# Side-chain replacements in a minibinder against a STAS/SEC14 domain protein

The target was a STAS/SEC14 domain-containing protein from Alphaproteobacteria, possibly a single domain of it. Its binding site was a largely hydrophobic surface of helices, strands and loops, with several basic residues.

Target sequence: MPIHVDIHHPSRLVVAVVRGAFTADDVREAVQQALASDVLHYGKLIDIASPTFPMNKAGVEAIANLILSRNAGKTPGPVAFVVSPGQAADNAETFARLTGGLRPVKVFQSLHEARKWLAGISRPPA

Starting minibinder, 69 residues: SISREEFLQLMTDLFRFFMSHLMGEESKKYKYKAIVDDKGMLQFLIDGEPVENSQEIAIALIIAFLSEL

Predicted complex (target, then binder):
């Protein structure tokens, strides 16, 4: 499945894997799963397995600004991105820097390290 | 559950918001739409014209959406 979302309620964790080519139905299924649960305060582990996260800097900035505007007055949970080295990592780092004032966000190359970081900062909702 | 029509409206709204942040006030000159093409893929339209980098935009929008659940 090119887009996979698992919600782990006991750990308050959302794990998402985003792979390359995907259909509209793949996206719709992931969105349905995400909208079915109230997980704003959960930690998010997002594994970006796509080598083609090729958005230029202006596009990354536009996405970051969209996120900042949508979350005014909200406090989302922390985000860990797991990425391969290269353009995807550079884009993830840029996004992390621009949105890092909203909530803790960090980029990793290891799934194990990302999970460990999230476990160390996960907290119950306020 | 979300219908195909509701899903495409959500994708249209996300695309419009993305374009507004990319282009500022100039974005208001255009009409935006998300459709499913003949291959079952998301395709974004600006004034009815397909956007060449629709898959790149879709990847970015879904990653942003998932990060802010």
């Amino acid at each position: 499945m090119p887009i996979h979302v698992d919600i782990h309620h006991p750990s308050r964790l959302v794990v998402a894997v985003v792979r390359g080519a995907f259909t509209a139905d793949d996206v719709r299924e992931a969105v349905q799963q995400a909208l079915a649960s109230d997980v704003l305060h959960y930690g998010k582990l997002i594994d970006i397995a796509s080598p083609t996260f090729p958005m230029n800097k202006a596009g990354v900035e536009a996405i970051a600004n969209l996120i900042l505007s949508r979350n005014a007055g909200k406090t989302p949970g922390p985000v860990a991105f797991v990425v391969s080295p290269g353009q995807a990592a550079d884009n993830a780092e840029t996004f992390a820097r621009l949105t890092g004032g909203l909530r803790p966000v960090k980029v990793f190359q290891s799934l194990h390290e990302a999970r460990k970081w999230l476990a160390g900062i996960s907290r119950p909702p306020a | 559950s979300i219908s195909r029509e509701e899903f495409l409206q959500l994708m249209t709204d996300l695309f419009r918001f993305f374009m507004s942040h990319l282009m500022g006030e100039e974005s208001k000159k255009y009409k935006y739409k998300a459709i499913v093409d003949d291959k079952g893929m998301l395709q974004f339209l600006i004034d009815g014209e397909p956007v060449e980098n629709s898959q790149e935009i879709a990847i970015a929008l879904i990653i942003a959406f998932l990060s802010e659940l």

All structures and binding effects described here were predicted by computation, and none was measured. Each mutant was built from and compared with the working design, the best so far, and its replacements were kept only where stated.

## Mutant 1

Replacing L with I at position 22 and A with W at position 58 weakened the modelled interaction. Binder I22 kept target A62 but lost target A58, while the tryptophan met target V27 instead of F22. Either change could have been responsible.

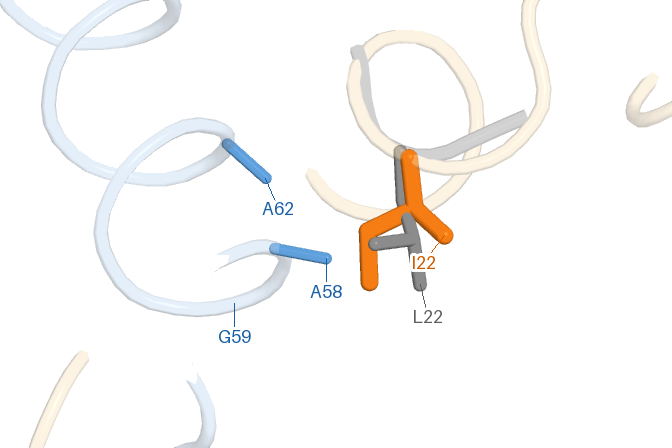
L to I at position 22 near target A58 and A62, with the old side chain gray, the new one orange and target residues blue. Each close-up shows one of several predicted models, with close polar atoms joined by dashes; the text follows the consensus of the predictions, so the two can differ.

## Mutant 2

With F to L at position 18 and H to L at position 21, predicted binding fell. Binder L18 no longer reached target M55, and binder L21 lost target A62. The rings may have covered this patch better than leucines could.

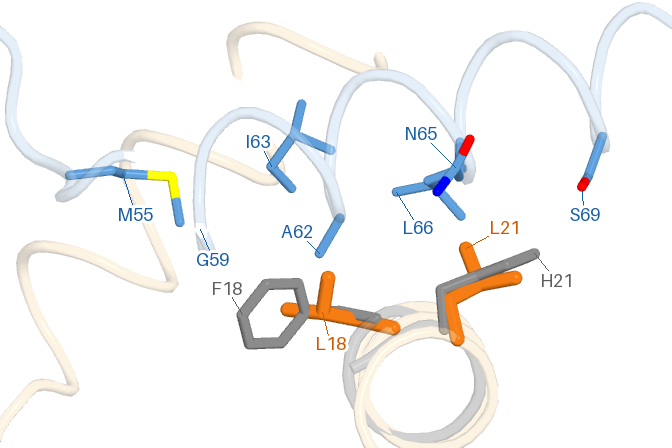
F to L at position 18 and H to L at position 21, near target M55, A62 and L66.

## Mutant 3

I to L at position 59 and L to Q at position 69 strengthened the modelled interaction, and both entered the working design. Binder L59 kept target F22 and added V18 and P54, suggesting that leucine's branching fitted better. Binder Q69 retained a backbone hydrogen bond with target L40 but gave up V39 and K44.

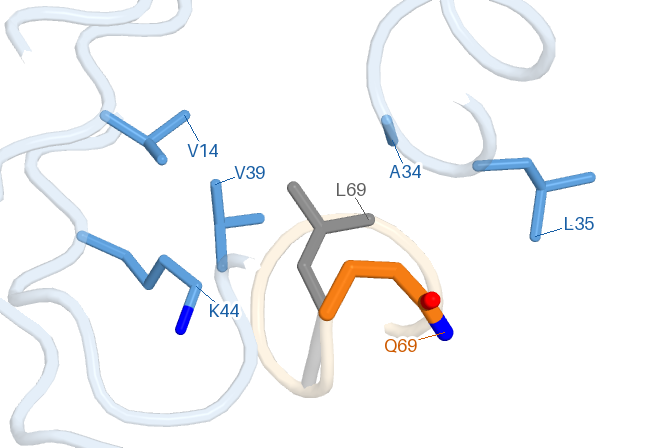
L to Q at position 69, near target A34, V39 and K44.

## Mutant 4

The computed interaction became weaker with Q to M at position 55 and L to W at position 66. Binder M55 settled against target F22 and T23, and binder W66 spread beyond target V5 to I3, A16, A30 and A34. Contacts with target F22 and V27 disappeared elsewhere, so the bulk may have shifted the binder.

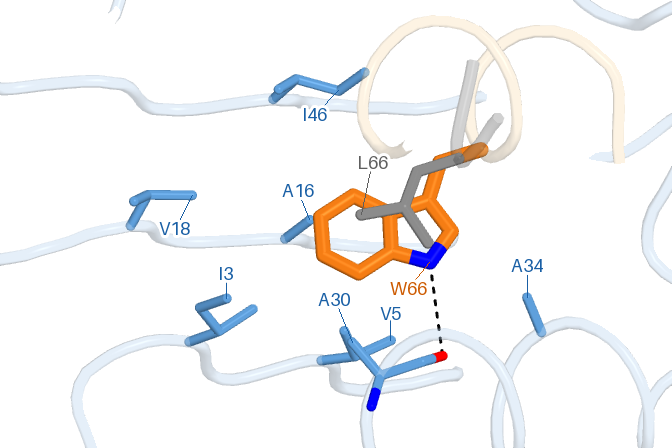
L to W at position 66, near target I3, V5 and A16.

## Mutant 5

I to H at position 2, V to I at position 36 and Q to S at position 69 left predicted binding about the same. Binder H2 still hydrogen-bonded to target R28 and Q32, and binder S69 to target L40. These bonds used the binder's backbone, which may explain the tolerance. Binder I36 stayed against target A24.

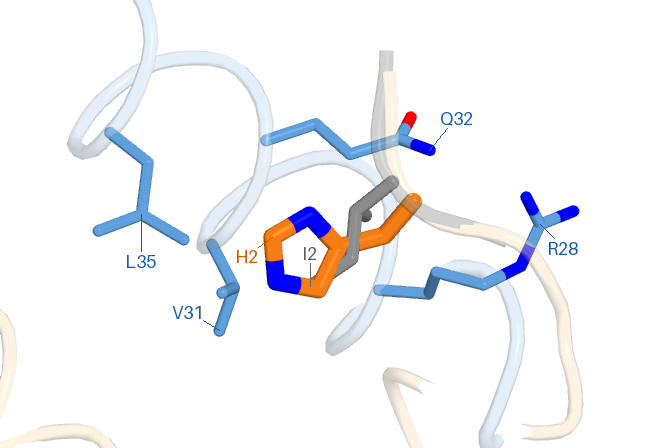
I to H at position 2, near target R28, Q32 and L35.

## Mutant 6

R to D at position 4 and A to I at position 60 gave a weaker modelled interaction. Binder D4 formed a salt bridge with target R28, and binder I60 kept target P54, M55 and I63. The contacts did not explain the decline, although isoleucine may have crowded a space suited to alanine.

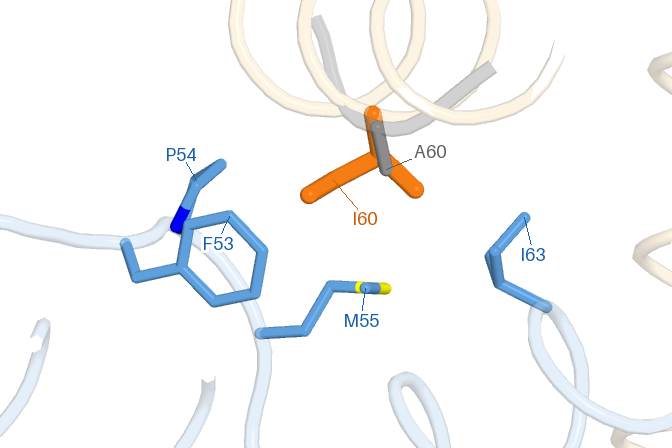
A to I at position 60, near target P54, M55 and I63.

## Mutant 7

After E to M at position 56 and I to F at position 57, predicted binding weakened. Binder M56 added target F53, but binder F57 only grazed target M55, against which isoleucine had rested. The rigid ring possibly fitted less well.

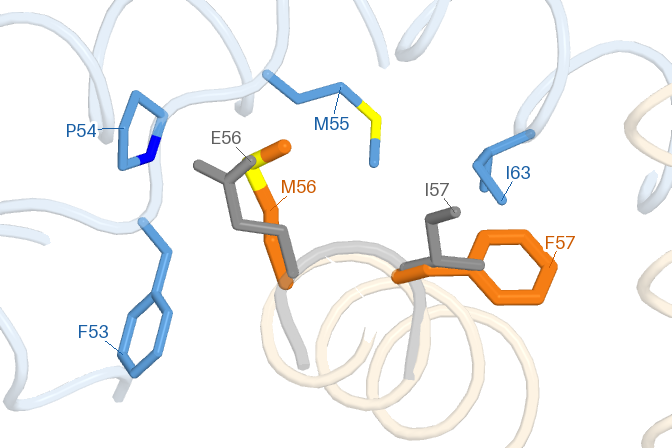
E to M at position 56 and I to F at position 57, near target F53, P54 and M55.

## Mutant 8

Combining F to W at position 17, E to W at position 56 and I to Y at position 57 weakened the computed interaction. Binder W17 added target S69 and R70, and binder W56 traded packing against target P54 for a hydrogen bond to its backbone. Binder Y57 had no lasting partner, and binder F18 lost target M55 and G59, perhaps outweighing the gains.

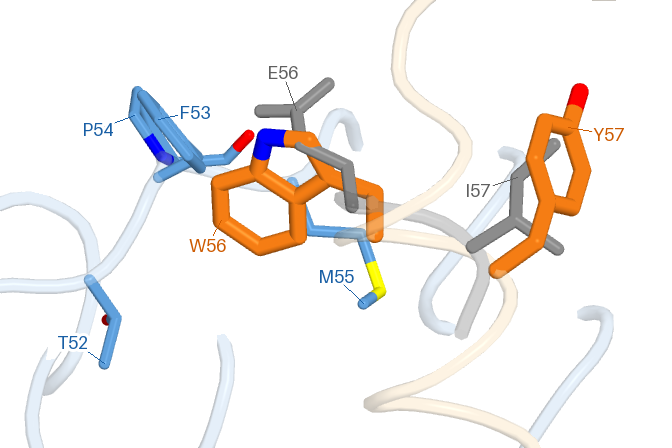
E to W at position 56 and I to Y at position 57, near target P54 and M55.

## Mutant 9

H to I at position 21 with L to F at position 66 lowered predicted binding. Isoleucine could not reproduce histidine's hydrogen bond to target S69. Binder F66 gained target A30 and A34, but binder E68 and Q69 lost packing, suggesting a disturbed helix end.

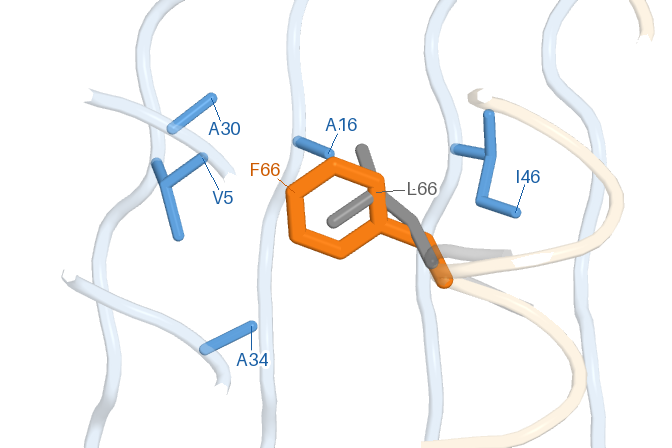
L to F at position 66, near target V5, A30 and A34.

## Mutant 10

The modelled interaction weakened with L to M at position 42 and Q to L at position 69. Binder M42 lost target V27, while binder L69 recovered target V39 and the backbone hydrogen bond to K44. Restoring terminal contacts thus brought no net benefit in this pairing.

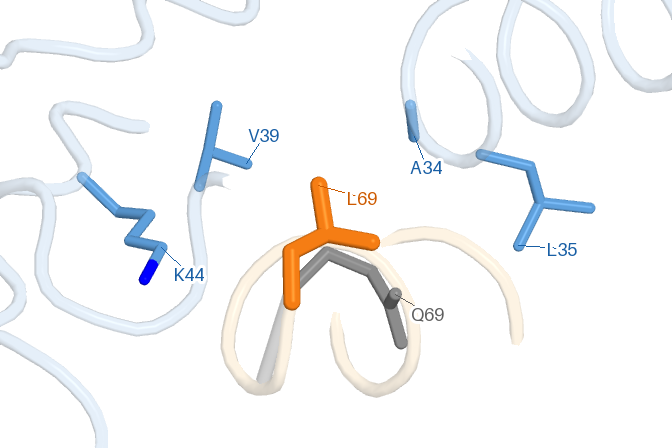
Q to L at position 69, near target A34, V39 and K44.

## Mutant 11

I to D at position 2 and S to Q at position 3 made little difference to predicted binding. Binder D2 lost both packing and backbone hydrogen bonds with target R28 and Q32, which binder Q3 merely brushed. This terminal attachment appeared dispensable.

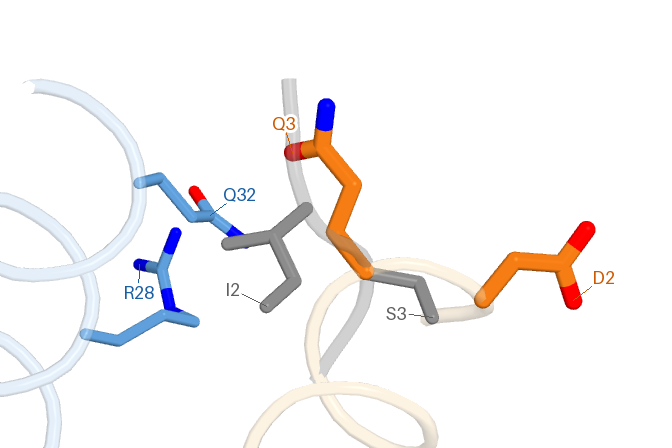
I to D at position 2 and S to Q at position 3 near target R28 and Q32, with the old binder overlaid on the new pose.

## Mutant 12

With F to E at position 17 and I to L at position 62, the modelled interaction grew stronger, and both replacements were kept. Binder E17 still lay against target L66 and added a salt bridge to R70, plausibly because glutamate offers both a short carbon chain and a negative tip. Binder L62 reached target I3 as well as V27. Their contributions could not be separated.

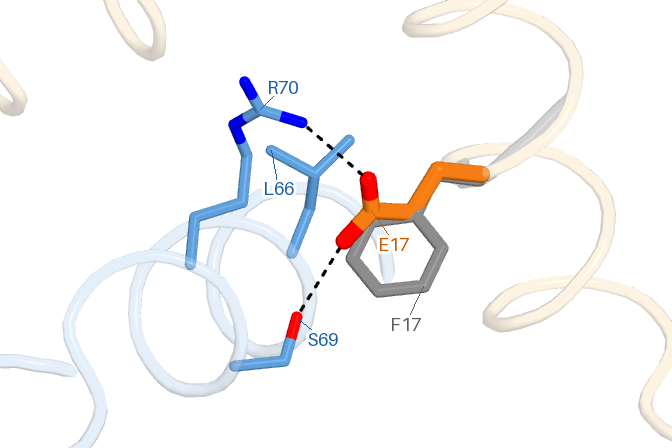
F to E at position 17, near target L66 and R70.

## Mutant 13

L to F at position 62 and L to Y at position 66 reduced predicted binding. Binder F62 added target A30 and V31, while binder Y66 hydrogen-bonded to the backbone of target V14 and A16. These gains did not explain the result, but every mutant with an aromatic residue at position 66 had fared worse, hinting at crowding.

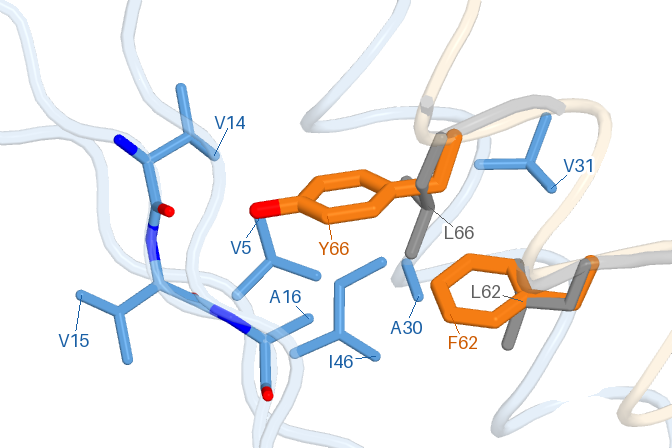
L to F at position 62 and L to Y at position 66, near target V14, A16 and V31.

## Mutant 14

F to I at position 65, S to Q at position 67 and E to T at position 68 strengthened the computed interaction, and all joined the working design. Where serine had made only glancing contact, binder Q67 lay against target I46, I67, V79 and F95. It also hydrogen-bonded to target R103 and, through its backbone, to N71.

Binder I65 lost target L35, and binder T68 gave up the salt bridge to target R70 while touching I67. Glutamine's reach and polar tip offered a likely explanation, though its effect was not isolated.

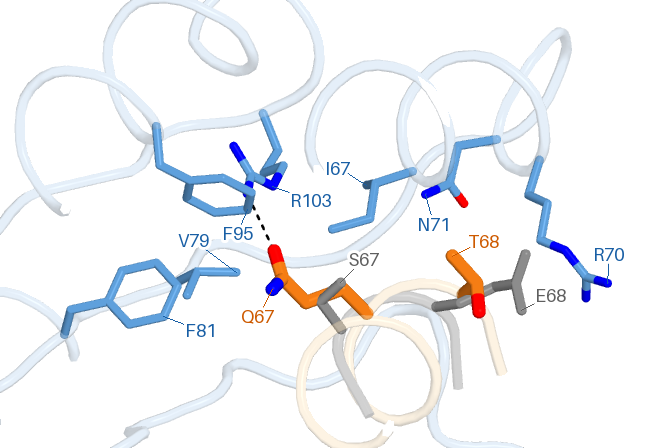
S to Q at position 67 and E to T at position 68, near target R70, F95 and R103.

## Mutant 15

Predicted binding held steady with H to F at position 21 and Q to L at position 67. Binder F21 kept histidine's partners and added target S69. Binder L67 preserved the hydrophobic contacts and bonded through its backbone to target N71 and R103, so an amide side chain seemed unnecessary.

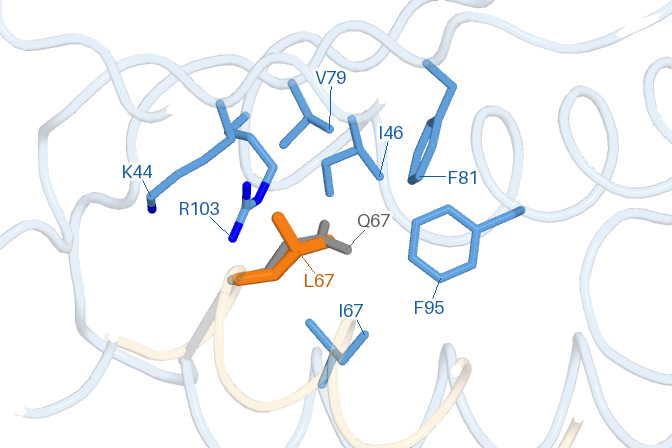
Q to L at position 67, near target I46, V79 and F95.

## Mutant 16

R to W at position 4 and L to S at position 14 left the modelled interaction essentially unchanged. Binder W4 covered target A24, D25 and R28, and binder S14 hydrogen-bonded to target R70. Losses elsewhere at target A24 and V31 may have offset these gains.

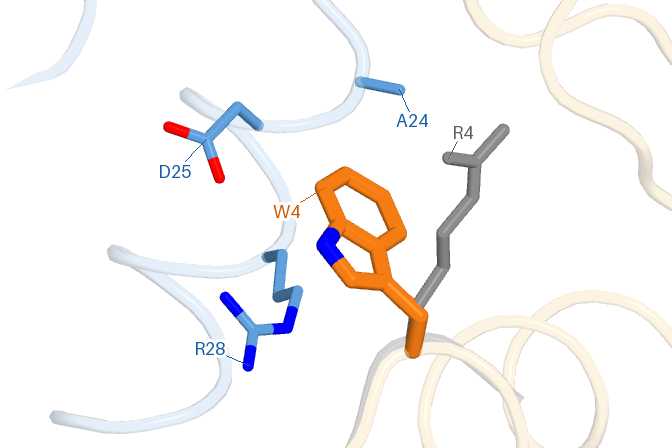
R to W at position 4, near target A24, D25 and R28.

## Mutant 17

R to K at position 4, Y to K at position 30 and Q to K at position 43 had no clear effect on predicted binding. Binder K4, like arginine, only skimmed target R28, and the other positions made no persistent target contact before or after.

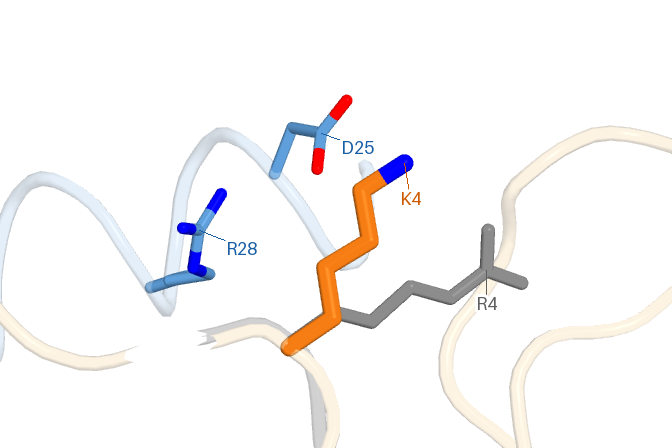
R to K at position 4, near target D25 and R28.

## Mutant 18

The computed interaction stayed similar with L to W at position 22, E to H at position 56 and Q to N at position 67. The shorter binder N67 kept its hydrogen bonds but lost target I46, V79 and F95. Binder W22 added target N56 and G59, possibly compensating, while binder H56 remained against target P54.

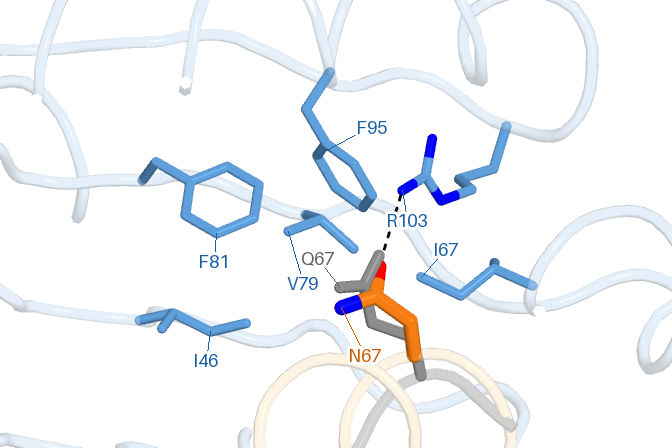
Q to N at position 67, near target I67, F95 and R103.

## Mutant 19

R to Y at position 4 and Q to M at position 69 gave comparable predicted binding. Binder Y4 hydrogen-bonded to target D25, while binder M69 kept target L35 but lost the backbone bond with L40. The effects may have cancelled, or both may have been small.

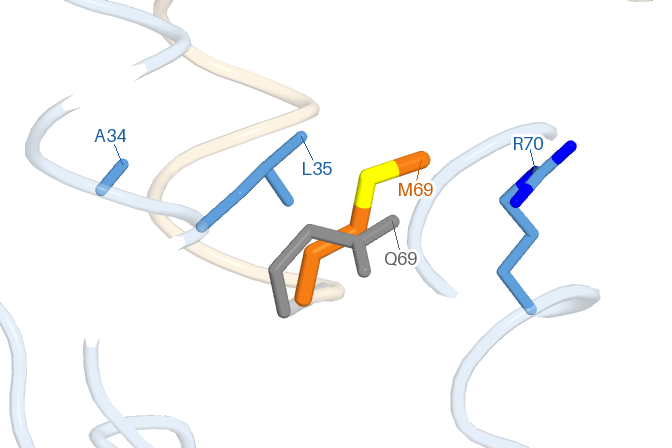
Q to M at position 69, near target A34, L35 and R70.

## The final design and what the target favored

Mutant 14 was the best design overall, with a far stronger modelled interaction than the start. Its new residues were E17, L59, L62, I65, Q67, T68 and Q69.

Final sequence: SISREEFLQLMTDLFREFMSHLMGEESKKYKYKAIVDDKGMLQFLIDGEPVENSQEIALALLIAILQTQ

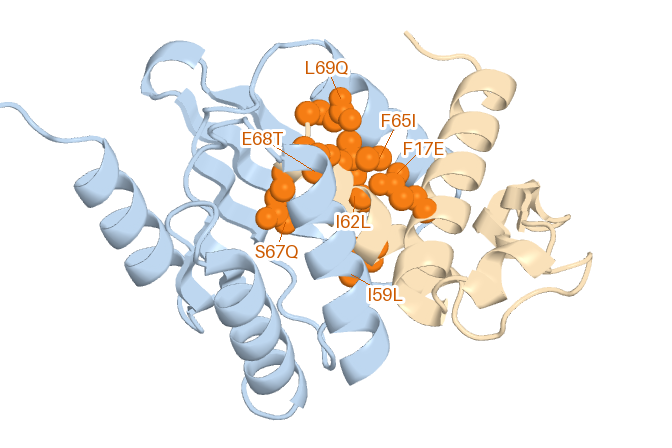
The final complex, with the target pale blue, the binder pale orange and side chains differing from the start as orange spheres.

The predictions favored a binder helix with modest hydrophobic side chains: L59 against target V18 and F22, A60 against target M55, L62 against target I3, and I63 against target I46 and F81. Binder F18 and a ring at position 21 covered the helix around target A62. Near the target's arginines, the favored combinations included an acid at position 17, facing R70, and glutamine or leucine at position 67, reaching the hydrophobic patch beside R103. Binder positions 2 and 4 tolerated varied chemistry.

The predictions disfavored mutants with aromatic residues at binder positions 57 or 66, or larger side chains in place of alanine at 58 or 60. Because replacements came in groups, these preferences remained inferences, but they pointed toward a close fit and away from bulk that merely added contacts.